Client: The target is a DUF1990 domain-containing protein: MRDLNYPEEGGTRRTPLPPGYHHLREELPLGHGRAVLTAAGEAITTFRMHRAAGTKIRSDAPRAAPGVHVEVSLGFGPLRLRAPCTVVWTVAEENRVGFGYGARQGHPECGEESFVAELRADGSVWFTVTAFSRPARTITRLGGPLVPVFQRQYVRHLGRTLRRLVNRP

The starting nanobody is: ELQLVESGGGLVQAGGSLTVSCAASGFSSSGFSQHWSRQAPGKERELVATIFIDGDIIYADTVKGRFTISRDNAKNTLYLQMNSLKPEDTAMYYCARVPPGTEFGLYWGQGTQVTVSG

In silico complex, binder last:
């Protein structure tokens, strides 16, 4: 967990989220039952969700685990924005599965983001993204209030992509 | 007792082809996603190709169109056919297996070296 560009490691696991950051929490229903949870866990922890949503992922392991380096690339040709991250925590419980990763030096933002699927008592499966972030580089500082809007749209796109993946025939 | 063993690495000229394979012992032939990763000198390991449990396949952009992942369940063996090799493909190639998402685990092989000259 060294090389993070923020001090609140694991802050997406705790309530409240760290002060001094923009906070984001999105929930989307995925479906019902254990098969949906299992498929969501696979797609989340192997970065299949991210890749299916059009995000380029380079990782030093096929599955999230604490210390795994993940480089997220968003871009169009020469305008690629590279976002180096490190996985800071995972959860793999009977009814909850997911991980959180935090920004490393060179990332456009400081902060952390987590992706968790949970099978609730009523049999529904939900996907939750939790994040705290603030600009770390001039390019994201110049984006101002548009950066949180883009982040929210991206996160909802991830959730819709995940729902599609886990409900395939 | 659970073991993944890669083989088939070697020295190949640029533009050439090579197949690496990964024999599994102690694993069932199903219930795992199966992966190839590679690590070039001085670089971090990166994912190359995956066959998911449901049979879907993905490739890293850097190898798409040149590499083909496949498996033979009867032999419990994973393959990576590498065509149009470039010097940038020089790396130690590792296979890996990942159990279902609600089960924690990740199994690695020892790796096989692929060196592309020219």
């Amino acid at each position: 967990m060294r090389d993070l560009n923020y001090p609140e490691e694991g802050g997406t696991r705790r309530t409240p989220l760290p002060p001094g950051y923009h906070h984001l929490r999105e929930e989307l229903p995925l479906g019902h039952g254990r098969a949906v949870l299992t498929a969501a866990g696979e797609a989340i922890t192997t970065f299949r969700m991210h890749r299916a949503a059009g995000t380029k992922i380079r990782s030093d392991a096929p599955r999230a685990a604490p210390g795994v380096h993940v480089e997220v690339s968003l871009g169009f040709g020469p305008l690629r924005l590279r976002a180096p991250c490190t996985v800071v925590w995972t959860v793999a419980e009977e009814n909850r599965v997911g991980f959180g990763y935090g920004a490393r030096q060179g990332h456009p933002e400081c902060g952390e983001e987590s992706f968790v699927a949970e099978l609730r008592a009523d049999g529904s499966v939900w996907f939750t993204v939790t994040a705290f972030s603030r600009p770390a580089r001039t390019i994201t500082r110049l984006g101002g209030p548009l950066v949180p809007v883009f982040q929210r749209q991206y996160v909802r796109h991830l959730g819709r992509t995940l729902r599609r993946l886990v409900n395939r025939p | 007792e659970l073991q993944l063993v890669e083989s088939g690495g070697g020295l190949v000229q640029a533009g050439g082809s090579l197949t690496v394979s990964c024999a599994a012992s102690g694993f069932s032939s199903s219930g795992f996603s199966q992966h190839w990763s590679r690590q070039a000198p001085g670089k971090e390991r990166e994912l190359v190709a995956t066959i998911f449990i449901d049979g879907d396949i993905i490739y890293a952009d850097t190898v798409k169109g040149r590499f083909t992942i496949s498996r033979d369940n009867a032999k419990n063996t994973l393959y990576l056919q590498m065509n149009s090799l470039k010097p940038e493909d020089t790396a130690m190639y590792y296979c890996a297996r990942v159990p279902p998402g609600t089960e924690f685990g990740l199994y690695w092989g020892q790796g096989t070296q692929v060196t592309v000259s020219g």

Consultant: Every structure and outcome here comes from computational prediction, with nothing measured at the bench.

Client: Numbering sequentially along each chain, the first round pairs nanobody mutations in CDR2 and CDR3, D56Q/L106W. What happens?

Consultant: The pair is predicted to impair binding. It removes a negative charge and adds a bulky ring, but neither the start nor the variant has a reliable pose, so contacts cannot explain the result. The start remains the current lead.

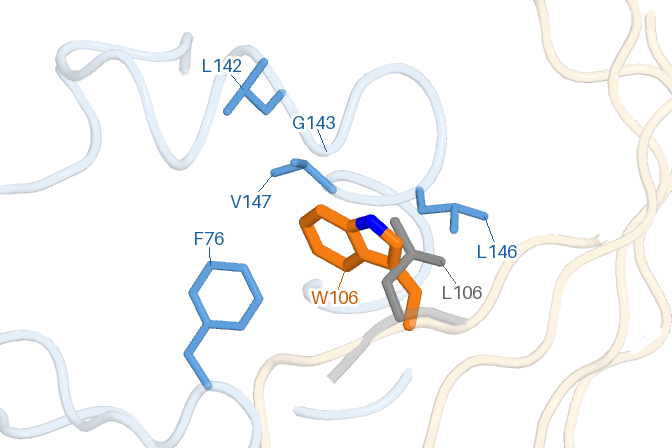
L106W near target F76, L142, G143, L146 and V147, with the old binder laid onto the new pose, the old side chain gray, the new one orange and target residues blue. Each close-up shows one of several predicted models, with close polar atoms joined by dashes; the discussion ignores those that don't recur across predictions.

Client: What about G105V, in CDR3?

Consultant: This too is predicted to impair binding, and it is dropped. Valine restricts a backbone that glycine leaves flexible, but with the nanobody's placement still uncertain, the cause is unclear.

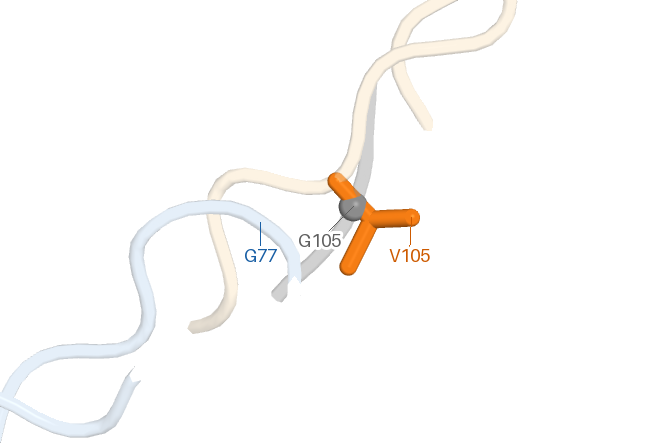
G105V near target G77, with the old binder laid onto the new pose.

Client: And I58Y, in CDR2?

Consultant: I58Y is predicted to improve binding and becomes the current lead. The nanobody now takes a well-defined pose, in which the tyrosine lies against target R51 and hydrogen-bonds to it. A flat aromatic ring plausibly suits arginine's flat charged group better than branched isoleucine does.

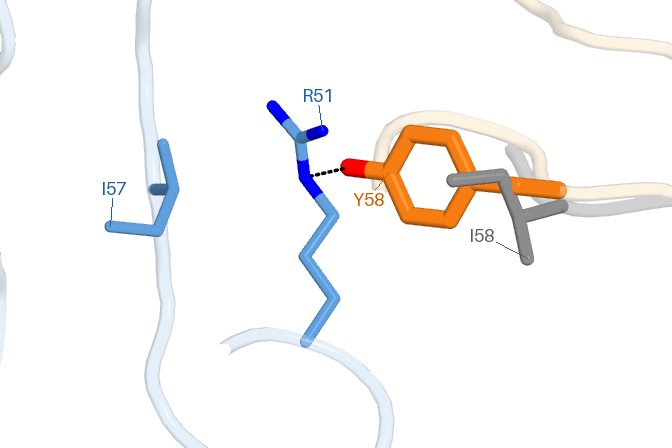
I58Y with target R51 and I57.

Client: How does D56S, in the same loop, compare with that lead?

Consultant: It is predicted to impair binding severely. In the current lead, D56 forms salt bridges with target R48 and R168. Serine is shorter and uncharged, and the pose becomes uncertain, suggesting that those bridges help anchor the loop. D56 stays.

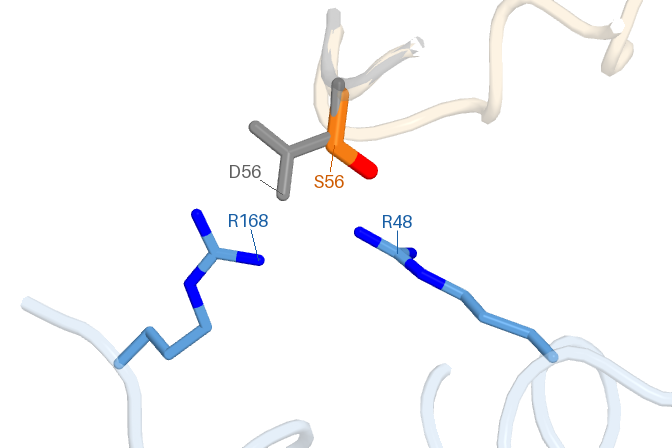
D56S overlaid on the earlier pose, with target R48 and R168.

Client: What does G101P do in CDR3?

Consultant: It is predicted to improve binding greatly, so it joins I58Y in the current lead. Glycine offers a backbone hydrogen bond to target R63. Proline gives that up and nestles against T38, G41 and E42 on a target helix. Nearby, binder P99 gains contact with target R63, and binder T102 shifts from target L37 to E93. The compact ring probably fits the helix surface well, and it may also steady the loop.

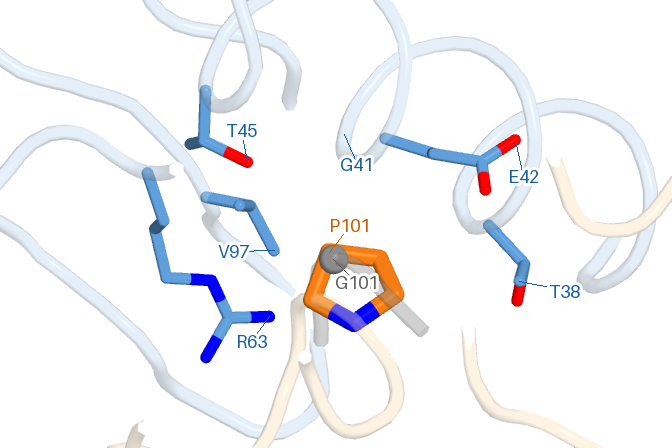
G101P with target T38, G41, E42, T45, R63 and V97.

Client: Suppose CDR2 takes two tyrosines, I53Y/D54Y.

Consultant: Together they are predicted to impair binding sharply, and neither is kept. In the current lead, I53 rests against target E42 and hydrogen-bonds to it through the backbone, while D54 forms salt bridges with target R48 and R168. The variant has no dependable pose. Lost charge or added bulk could be responsible, and this round cannot separate them.

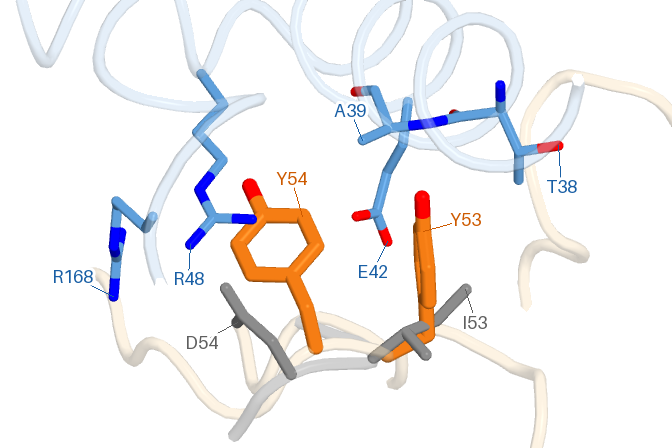
I53Y/D54Y overlaid on the earlier pose, with target T38, A39, E42, R48 and R168.

Client: How about S33Y/T102N, in CDR1 and CDR3?

Consultant: That combination is predicted to impair binding heavily and is set aside. Binder S33 only grazes target E42, and T102 sits against target E93. With both mutated, the placement becomes unreliable. Tyrosine may be too large, or asparagine may fit less well than threonine, but neither can be singled out.

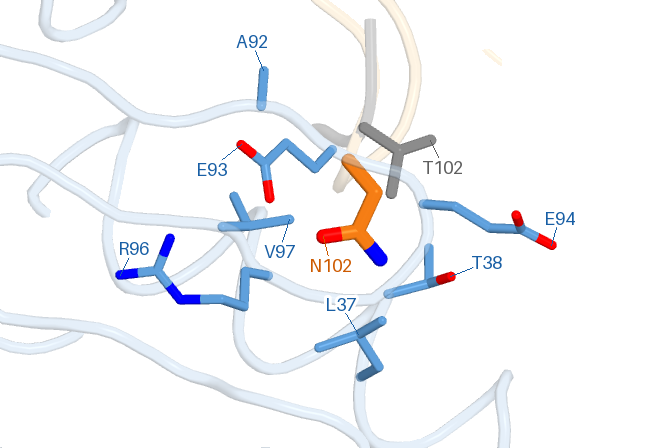
T102N overlaid on the earlier pose, with target L37, T38, A92, E93, E94, R96 and V97.

Client: What happens with D54Q alone, in CDR2?

Consultant: The mutation is predicted to impair binding, so aspartate stays. Neutral glutamine loses the salt bridges to target R48 and R168 and finds no lasting contact, although binder D56 now leans on R48. This arginine pair appears to prefer two acidic partners.

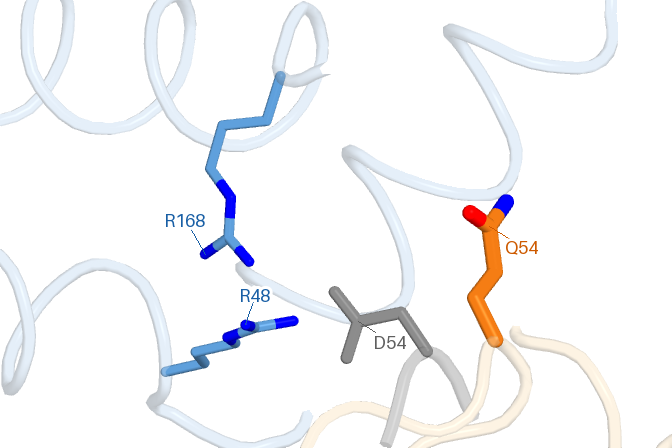
D54Q with target R48 and R168.

Client: And I53S/Y58F, both in CDR2?

Consultant: This pair is predicted to improve binding, and both enter the current lead. Serine keeps the backbone hydrogen bond to target E42 and replaces isoleucine's packing with a side-chain hydrogen bond, a natural match for a carboxylate. Phenylalanine loses tyrosine's hydrogen bond to target R51 but still lies against it, suggesting that the ring is what matters. Binder P101 also reaches target V97. Which mutation supplies the gain is unresolved.

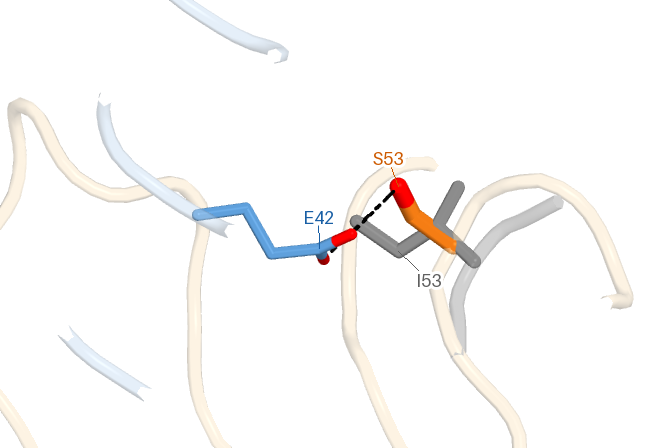
I53S with target E42.

Client: Next door in CDR2, what does F52H do?

Consultant: It is predicted to impair binding substantially, so F52 is retained. Phenylalanine presses against target E42 and R48. Histidine still meets R48, as binder D56 now does, and hydrogen-bonds to E42. However, binder S53 loses both its hydrogen bonds to E42, and binder framework residue E44 loses its salt bridge to target R58. One new polar contact seems to come at the cost of several others.

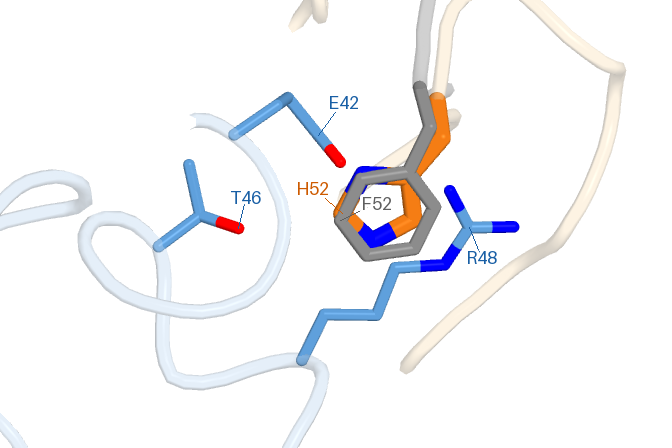
F52H with target E42, T46 and R48.

Client: Back in CDR3, how does P101D fare?

Consultant: Aspartate there is predicted to impair binding strongly and is discarded. Where proline touches target T38, G41, E42 and V97, aspartate keeps only G41, and binder T102 loses contact with target E94. A negative charge is probably unwelcome so near E42.

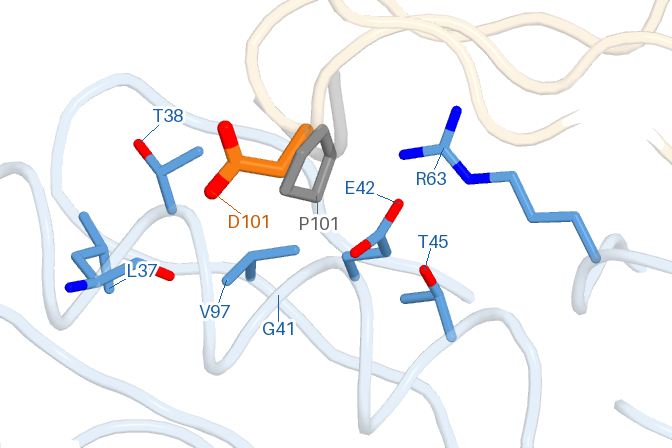
P101D with target L37, T38, G41, E42, T45, R63 and V97.

Client: What about S53M, in CDR2?

Consultant: Predicted binding is about the same, and the current lead keeps serine. Methionine preserves the backbone hydrogen bond to target E42 and trades the side-chain bond for packing against T38 and E42, while binder T102 picks up target V97. The added packing may offset the lost bond.

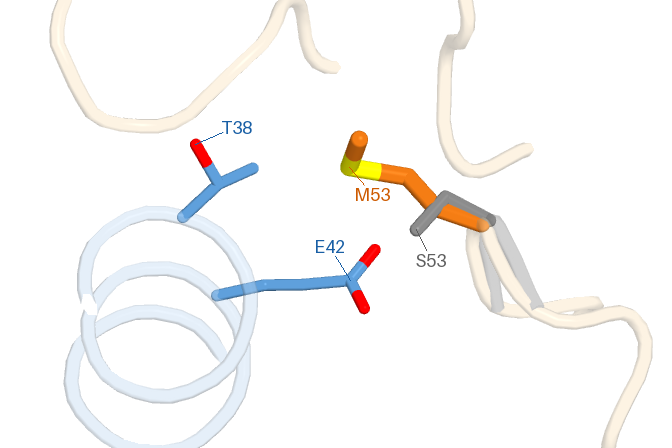
S53M with target T38 and E42.

Client: And G105R, in CDR3?

Consultant: By a wide margin, it is predicted to impair binding. Glycine's backbone hydrogen-bonds to target R63, whereas arginine holds no consistent contact, and binder T102 comes away from target E93 and E94. Repulsion from R63 may contribute, but uncharged valine also fares worse in the starting design, so limited room or a need for glycine's flexibility better fits both results. Glycine stays.

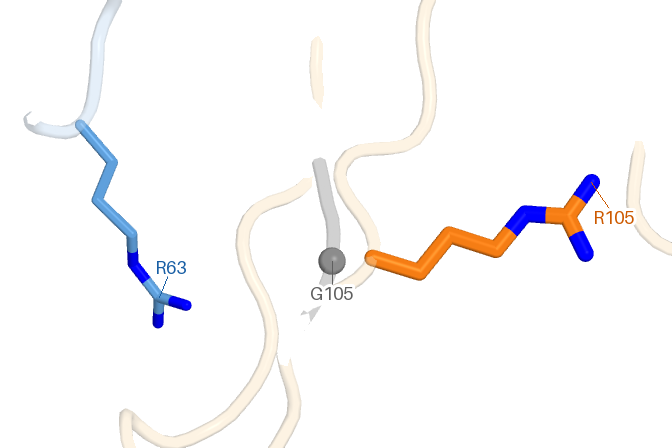
G105R with target R63.

Client: How does F52I, in CDR2, turn out?

Consultant: It is predicted to impair binding greatly and is not adopted. Without phenylalanine's ring against target E42 and R48, no trustworthy pose emerges. Isoleucine is nonpolar but branched, and histidine is flat but smaller and polar, so the site seems to want a ring that is both broad and nonpolar.

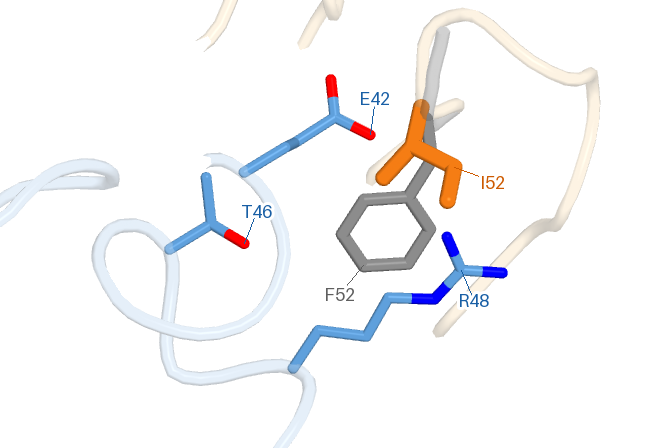
F52I overlaid on the earlier pose, with target E42, T46 and R48.

Client: What comes of P101S, in CDR3?

Consultant: It leaves predicted binding essentially unchanged, so proline stays. Serine still touches target G41 and E42, hydrogen-bonds to the backbone of T38, and restores the backbone bond to R63. It gives up target V97, which binder T102 takes over while leaving target E94. Proline's rigidity therefore looks dispensable, and a small, uncharged side chain that engages the helix may be enough.

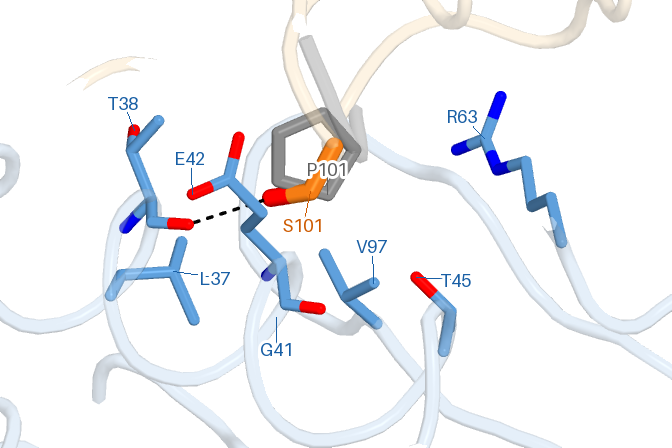
P101S with target L37, T38, G41, E42, T45, R63 and V97.

Client: And H35K, in CDR1?

Consultant: Lysine is predicted to impair binding severely, and the current lead stands. Histidine rests against target P62, while the variant cannot be placed with confidence. A flexible, positive chain may be a poor substitute for a ring against proline, particularly with target R63 nearby.

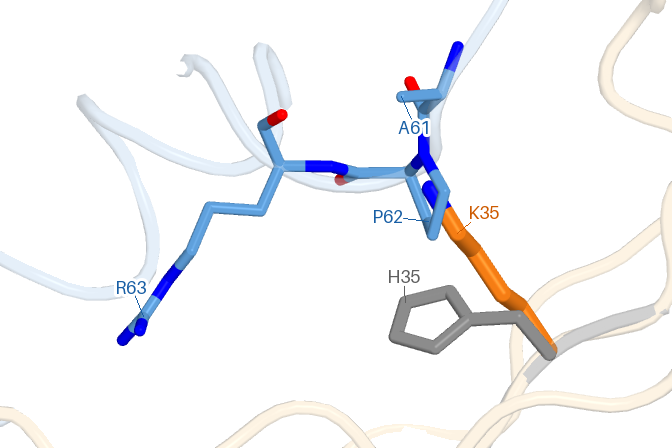
H35K overlaid on the earlier pose, with target A61, P62 and R63.

Client: Which design ranks best overall?

Consultant: The one carrying I53S/I58F/G101P relative to the start. These mutations together are predicted to improve binding greatly, and the interface is modelled with confidence. Its sequence is: ELQLVESGGGLVQAGGSLTVSCAASGFSSSGFSQHWSRQAPGKERELVATIFSDGDIFYADTVKGRFTISRDNAKNTLYLQMNSLKPEDTAMYYCARVPPPTEFGLYWGQGTQVTVSG

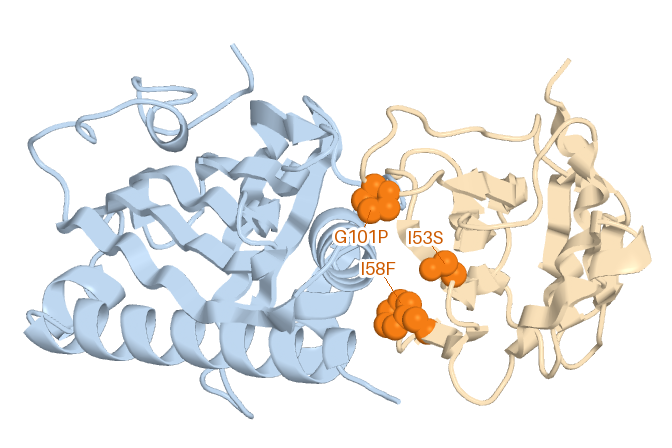
The whole final complex, with the target pale blue, the binder pale orange and the side chains that differ from the start as orange spheres.

Client: So what does this target want from a binder?

Consultant: In CDR2, the predictions favor aspartates at 54 and 56 facing target R48 and R168, phenylalanine at 52 against target E42 and R48, and an aromatic ring at 58 against target R51. Position 53 accepts serine or methionine, both keeping the backbone bond to E42.

In CDR3, they favor proline or serine at 101 against the target helix, and glycine at 105 beside target R63. Binder H35, L47, V98, L106 and W108 gather around target P62, though only H35 is varied alone. Binder framework residues E44 and D61 add modelled salt bridges to target R58 and K56, respectively, whose importance is untested.

The predictions argue against neutralizing either CDR2 aspartate, replacing F52 with histidine or isoleucine, putting aspartate at 101 or lysine at 35, and adding bulk at 105.